How does a nanobody grip a largely helical surface where greasy methionines and isoleucines lie beside charged and polar side chains? It must cover the first kind without stranding the second away from water. That is the problem posed by our target, a carrier domain-containing protein.

Target sequence: MERNEVLEQLQGIFRSVLNEPELQLNFDMSTNDIDNWDSITNMTIISEIESRYGIHFKMRDIIKSKNVGDMCDVIIRNS

Starting nanobody: QLQLVESGGGLVQAGGSLRLSCTASGSTYIMGWFRQGPGKEREFVAYIDVDDGYTYYADSVKGRFTISRDNAKNTLYLQMNSLKSEDTAVYYCAAFDSSRPGSLVWGKGTRVTVSS

All structures and binding effects here are computed, not measured. Residues are numbered sequentially along each chain, not by an antibody scheme. Each design makes substitutions in the incumbent, the best binder so far.

## Design 1: I30L and Y56W

Does the I30L, Y56W variant lose affinity for the target? Yes, predicted affinity falls, and the starting design remains the incumbent. Binder residue 30 rests against the target's Met59 as either isoleucine or leucine, and residue 56 meets the target's Ile63 with either ring. The partners are unchanged, so the contacts do not explain the loss.

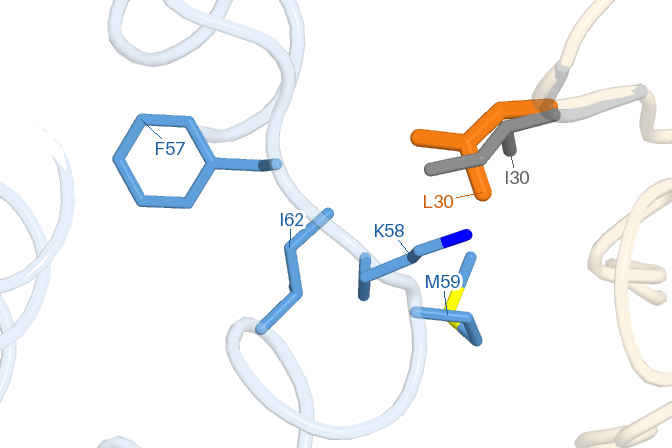
I30L beside target Phe57, Lys58, Met59 and Ile62, with the old side chain gray, the new one orange and the target's residues blue. Only one of the repeated predictions is pictured each time, with dashes for its possible hydrogen bonds; a bond that most other predictions lack is treated as absent in the text.

## Design 2: P101Y and G102L

How do P101Y and G102L alter the interaction? It is predicted to be greatly diminished. In the incumbent, Pro101 lies against target Gly54 and His56, while the backbone of Gly102 hydrogen-bonds to target Ser47 and Glu50. The variant cannot be placed reliably. Proline and glycine both shape backbones, so replacing them together may distort this loop.

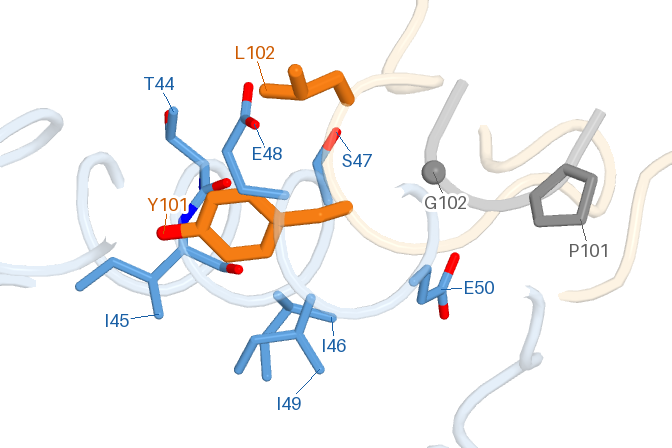
P101Y and G102L laid onto the incumbent's pose, near target Ile46, Ser47 and Glu50.

## Design 3: S98A and L104T

How do S98A and L104T change recognition of the target? Modelled recognition worsens sharply, leaving no dependable pose. Binder Ser98 only grazes target His56, whereas Leu104 sits against target Met43. A shorter, more polar threonine may cover that methionine poorly, though the two substitutions cannot be separated.

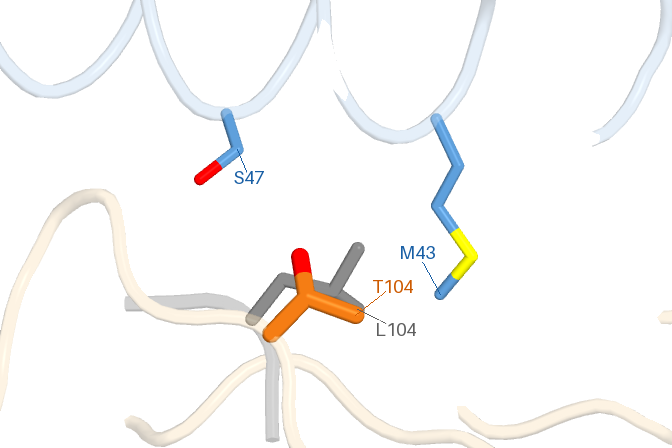
L104T with target Met43 and Ser47.

## Design 4: I30V and D49Y

Which direction does binding move with I30V and D49Y? Steeply downward, in the prediction. Binder Ile30 and Asp49 both touch target Met59, and the aspartate hydrogen-bonds to its backbone. Valine offers less surface, and tyrosine is probably too long to reproduce that bond, but there is no trustworthy pose to check.

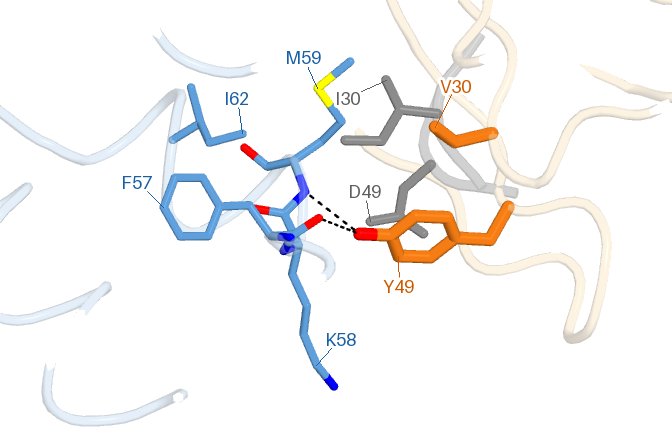
D49Y and I30V with target Phe57, Lys58, Met59 and Ile62.

## Design 5: Y47G and F96M

What do Y47G and F96M do to affinity? They raise predicted affinity, and both enter the new incumbent. Binder Tyr47 leans on target Met43 and Met59, while its glycine replacement hardly reaches Met59. Binder Phe96 covers target Met43, Ile46, Ser47 and Glu50, and methionine retains Met43 and Ser47 in this pose. Less contact thus fares better. Perhaps the two rings crowd the target, and removing one while making the other position flexible lets the surfaces settle.

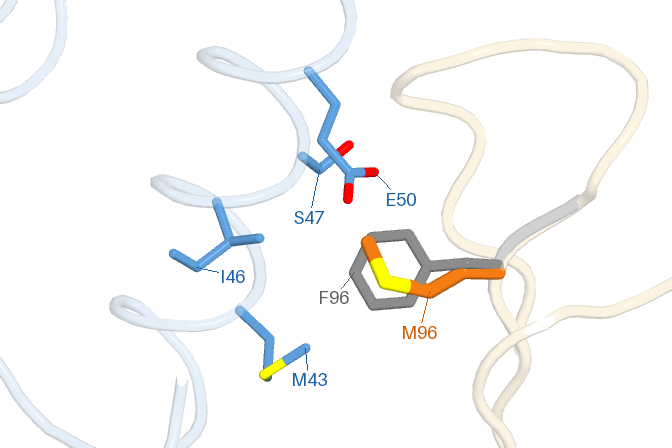
F96M with target Met43, Ile46, Ser47 and Glu50.

## Design 6: Y29L and Y56K

Does the Y29L, Y56K variant lose affinity? Yes, the predicted loss is large, with no reliable pose. Binder Tyr29 lies against target Glu50 and His56 and hydrogen-bonds to the glutamate, which a leucine side chain cannot do. Lysine also brings a charge to where binder Tyr56 covers the target's nonpolar Ile63. Either could be costly.

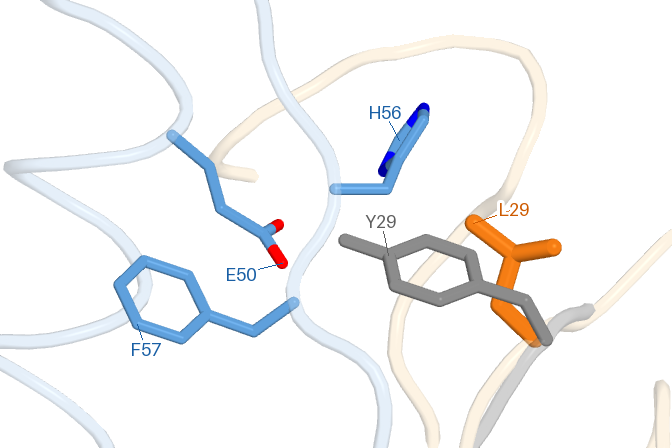
Y29L with target Glu50, His56 and Phe57.

## Design 7: I30F and D97H

What becomes of the interaction with I30F and D97H? The computed interaction is diminished. Binder Phe30 keeps target Met59 and reaches Met43, while residue 97 skims target His56 as before. Binder Phe34, Asp49 and Ser98 gain contacts, but Met96 loses target Met43 and Tyr29 no longer rests on target Glu50. The new ring may displace better packing than it supplies.

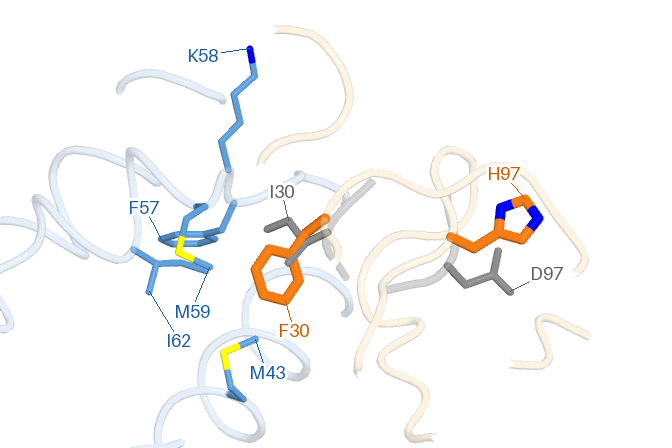
I30F and D97H with target Met43, Phe57 and Met59.

## Design 8: D49V and Y56M

How do D49V and Y56M affect recognition? Predicted recognition is much worse, and no convincing complex emerges. Valine cannot make the side-chain hydrogen bond from binder Asp49 to the backbone of target Met59, and methionine removes the flat ring over target Ile63. Both losses are plausible causes.

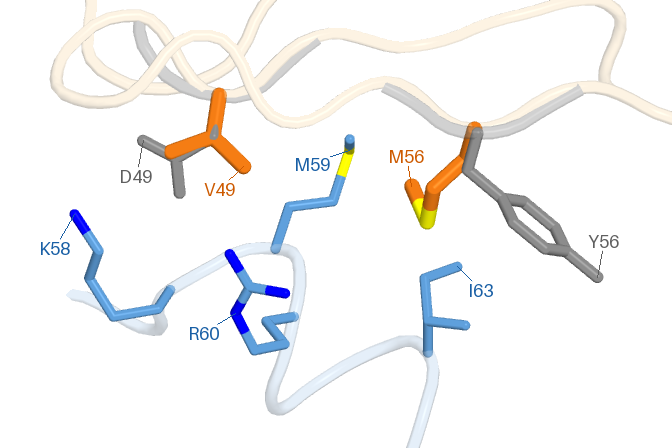
D49V and Y56M laid onto the incumbent's pose, near target Met59, Arg60 and Ile63.

## Design 9: Y56F and S98R

Which way does binding move with Y56F and S98R? Upward, by prediction, and this design becomes the incumbent. Binder Phe56 still covers target Ile63, so the hydroxyl seems dispensable. Where Ser98 only brushes target His56, Arg98 makes a backbone hydrogen bond to it, with no salt bridge in evidence. Binder Tyr54 also gains contact with Ile63. Either substitution could account for the gain.

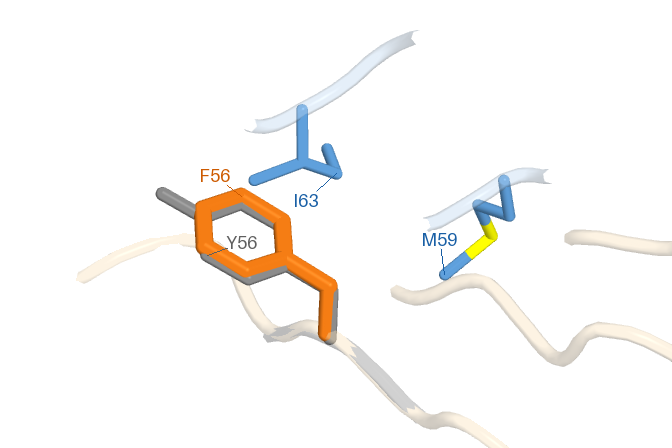
Y56F with target Met59 and Ile63.

## Design 10: Y54R and G102I

What do Y54R and G102I do to affinity? They lower predicted affinity greatly, leaving the pose uncertain. Binder Tyr54 spans target Met59, Arg60 and Ile63, so an arginine there could be repelled by Arg60. Binder Gly102 now only skirts target Ser47, Glu50 and Ser51, and a branched isoleucine may fit that spot badly.

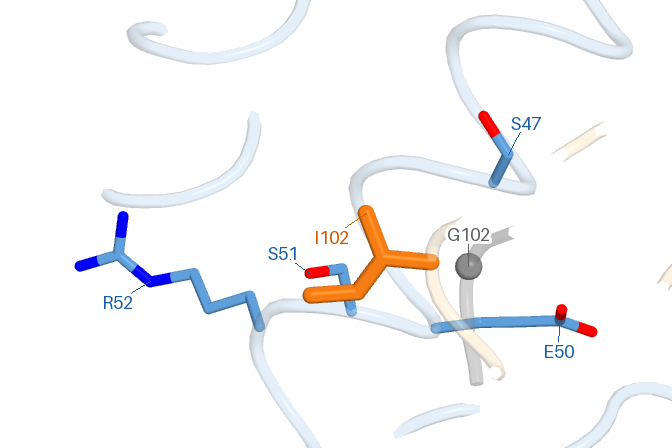
G102I laid onto the incumbent's pose, near target Ser47, Glu50 and Ser51.

## Design 11: I30L and G47Y

Does the I30L, G47Y variant lose affinity? Yes, it is predicted to lose a great deal, and it finds no secure placement. Binder Ile30 presses on target Met59, which Gly47 scarcely touches. Restoring tyrosine while reshaping residue 30 may crowd that methionine.

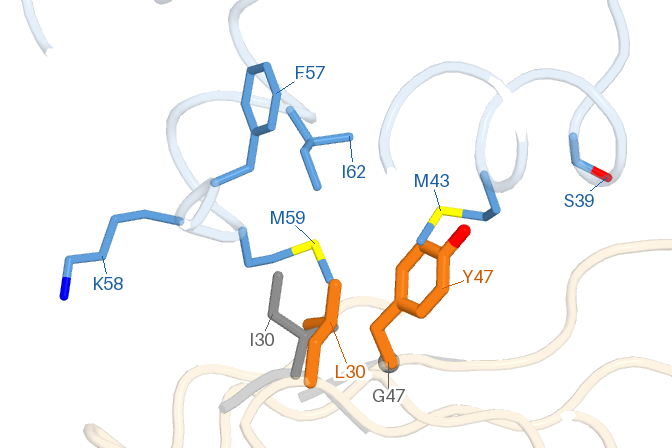
I30L and G47Y with target Met43, Met59 and Ile62.

## Design 12: D49W and F56M

How do D49W and F56M alter the interaction? The modelled interaction is severely diminished, without a credible pose. Bulky tryptophan replaces the binder's small hydrogen-bond acceptor at the backbone of target Met59, and the ring on target Ile63 disappears. As in design 8, both features go together, so neither can take the blame alone.

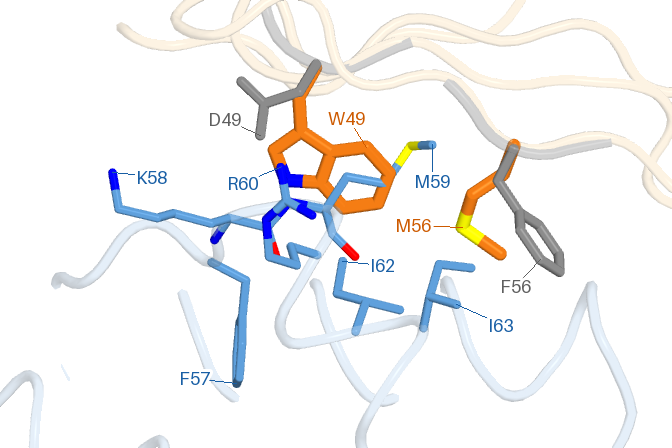
D49W and F56M laid onto the incumbent's pose, near target Lys58, Met59 and Ile63.

## Design 13: G47Y and M96F

How do G47Y and M96F change recognition? Predicted recognition worsens greatly on undoing design 5. Binder Tyr47 regains target Met43 and Met59, and Phe96 adds target Ser47 to the Met43, Ile46 and Glu50 that Met96 now touches. Binder Gly102 recovers a backbone hydrogen bond to target Glu50, but Tyr54 loses target Ile63. Possibly the two rings prop the binder away from that isoleucine.

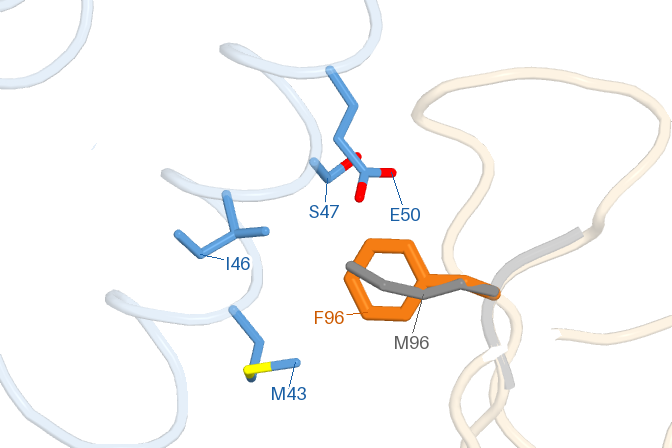
M96F with target Met43, Ile46, Ser47 and Glu50.

## Design 14: Y54Q and G102R

Which direction does binding take with Y54Q and G102R? Computed binding moves far downward, and the pose is unresolved. Glutamine lacks the broad face that binder Tyr54 lays across target Met59, Arg60 and Ile63. Arginine adds bulk where binder Gly102 lightly meets target Ser47, Glu50 and Ser51. Either change may unseat the binder.

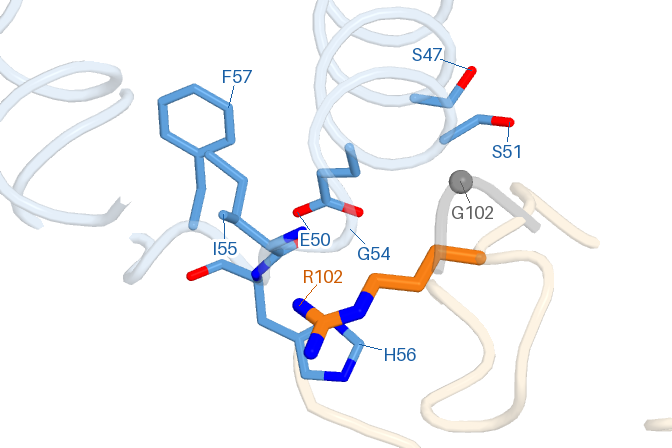
G102R laid onto the incumbent's pose, near target Ser47, Glu50, Ser51 and His56.

## Design 15: F56L and G102R

What do F56L and G102R do to affinity? They lower it sharply, in the prediction. Binder Leu56 keeps target Ile63, and Arg102 sits against target Ser47, Glu50 and Ser51, which glycine only grazes. Yet target His56 loses its hydrogen bonds with binder Tyr29 and Arg98 and its contact with Pro101. Accommodating arginine may shift the neighbouring loops, although leucine could contribute.

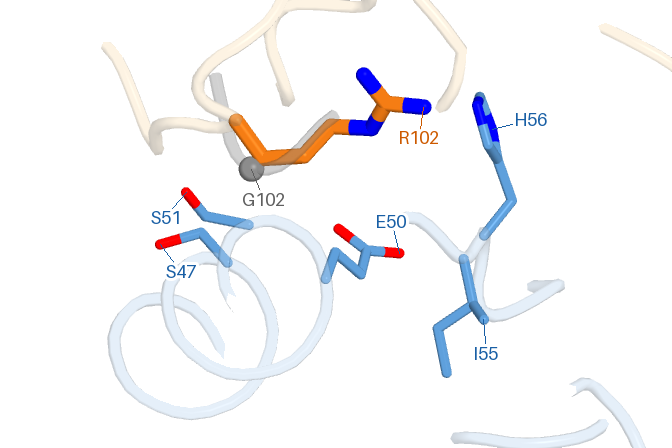
G102R with target Ser47, Glu50, Ser51 and His56.

## Design 16: I30L and G102H

Does the I30L, G102H variant lose affinity? No, predicted affinity is roughly preserved, and the incumbent stays. Binder Leu30 keeps target Met59, and His102 just brushes target Ser47 and Ser51. The hydrogen bonds from binder Tyr29 and Arg98 to target His56 vanish, as does Tyr54's contact with target Ile63. The contacts do not explain why this costs so little, but glycine is evidently not essential at 102.

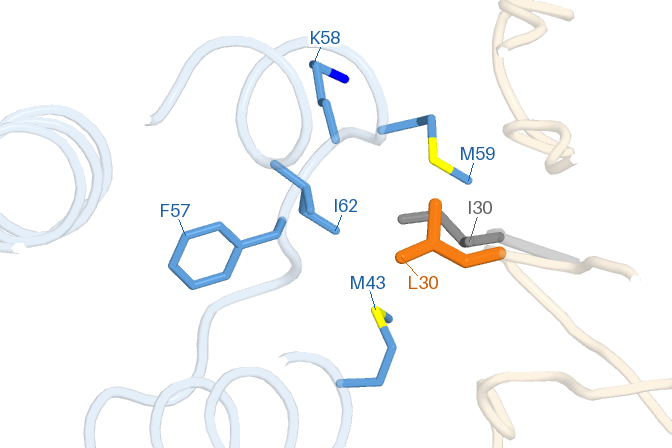
I30L with target Met43, Met59 and Ile62.

## Design 17: I48M and P101G

How do I48M and P101G alter the interaction? They leave the predicted interaction about the same, and neither is kept. Binder residue 48 hardly meets target Met59 in either form. Gly101 trades proline's packing on target Gly54 and His56 for a hydrogen bond between its backbone and that of target Ser51. Binder Leu104 gains a backbone bond to target Ser47 as Arg98 loses its bond to His56, so gains and losses may cancel.

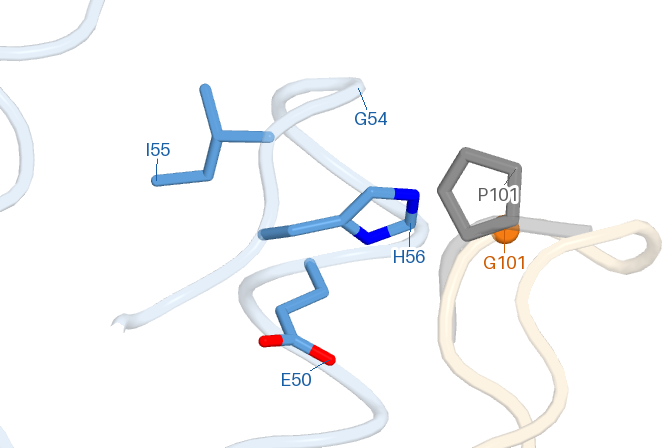
P101G with target Glu50, Gly54 and His56.

## Design 18: Y29H and R100E

How do Y29H and R100E affect recognition? Modelled recognition improves, giving a new incumbent. Binder His29 keeps tyrosine's hydrogen bonds to target Glu50 and His56, though its smaller ring rests only on His56. Binder residue 100 has no lasting target contact in either form. Histidine may fit more neatly, or the charge reversal may act indirectly; the contacts do not decide.

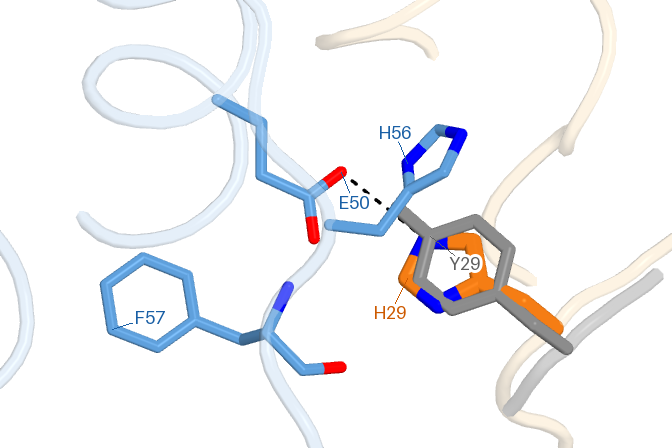
Y29H with target Glu50, His56 and Phe57.

## Design 19: H29L and Y54Q

Which way does binding move with H29L and Y54Q? Sharply downward, by prediction, with no dependable pose. Leucine cannot supply binder His29's hydrogen bonds to target Glu50 and His56, and glutamine gives up the ring over target Met59, Arg60 and Ile63. Both patches may suffer at once.

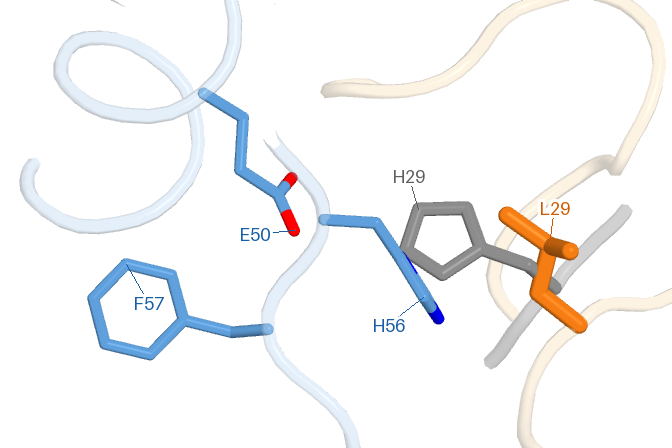
H29L with target Glu50, His56 and Phe57.

## What does this target want?

The best design is design 18, predicted to bind far better than the start. It carries Y29H, Y47G, Y56F, F96M, S98R and R100E.

Final sequence: QLQLVESGGGLVQAGGSLRLSCTASGSTHIMGWFRQGPGKEREFVAGIDVDDGYTFYADSVKGRFTISRDNAKNTLYLQMNSLKSEDTAVYYCAAMDRSEPGSLVWGKGTRVTVSS

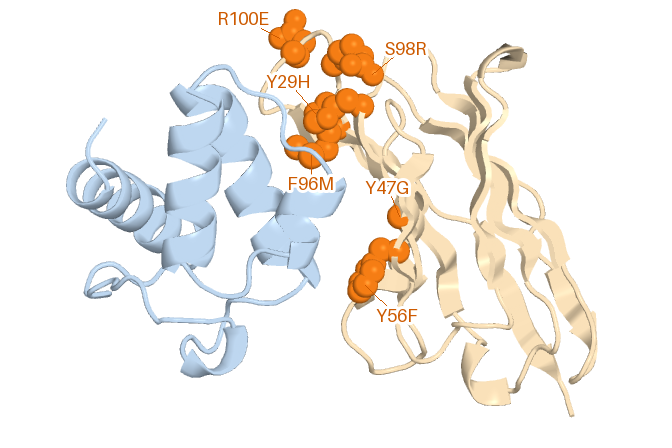
The whole final complex, with the target pale blue, the binder pale orange and side chains that differ from the start as orange spheres.

The predictions favor nonpolar cover without crowding. On one patch, binder Met96 and Leu104 meet target Met43, while Phe34, Arg42 and Trp106 surround target Ile40. On the other, binder Ile30, Phe44 and Tyr54 meet target Met59, and the rings of Tyr54 and Phe56 cover target Ile63. Glycine at binder position 47 with flexible methionine at 96 is preferred to the aromatic pair, a result that holds in both directions.

They also favor well-placed polar partners: binder Asp49 at the backbone of target Met59, a hydrogen-bonding ring at 29 for target Glu50 and His56, and Arg98 with its backbone bond to His56. Binder positions 101 and 102 allow some variation, with glycine and histidine tolerated respectively.

The predictions disfavor designs that replace binder Asp49 with a hydrophobic residue, put leucine at 29, remove the ring at 54 or 56, or place leucine, isoleucine or arginine at 102. Because substitutions come in pairs throughout, each single-position preference is an inference. Extra contacts alone are a poor guide, since several designs add them and still lose predicted affinity.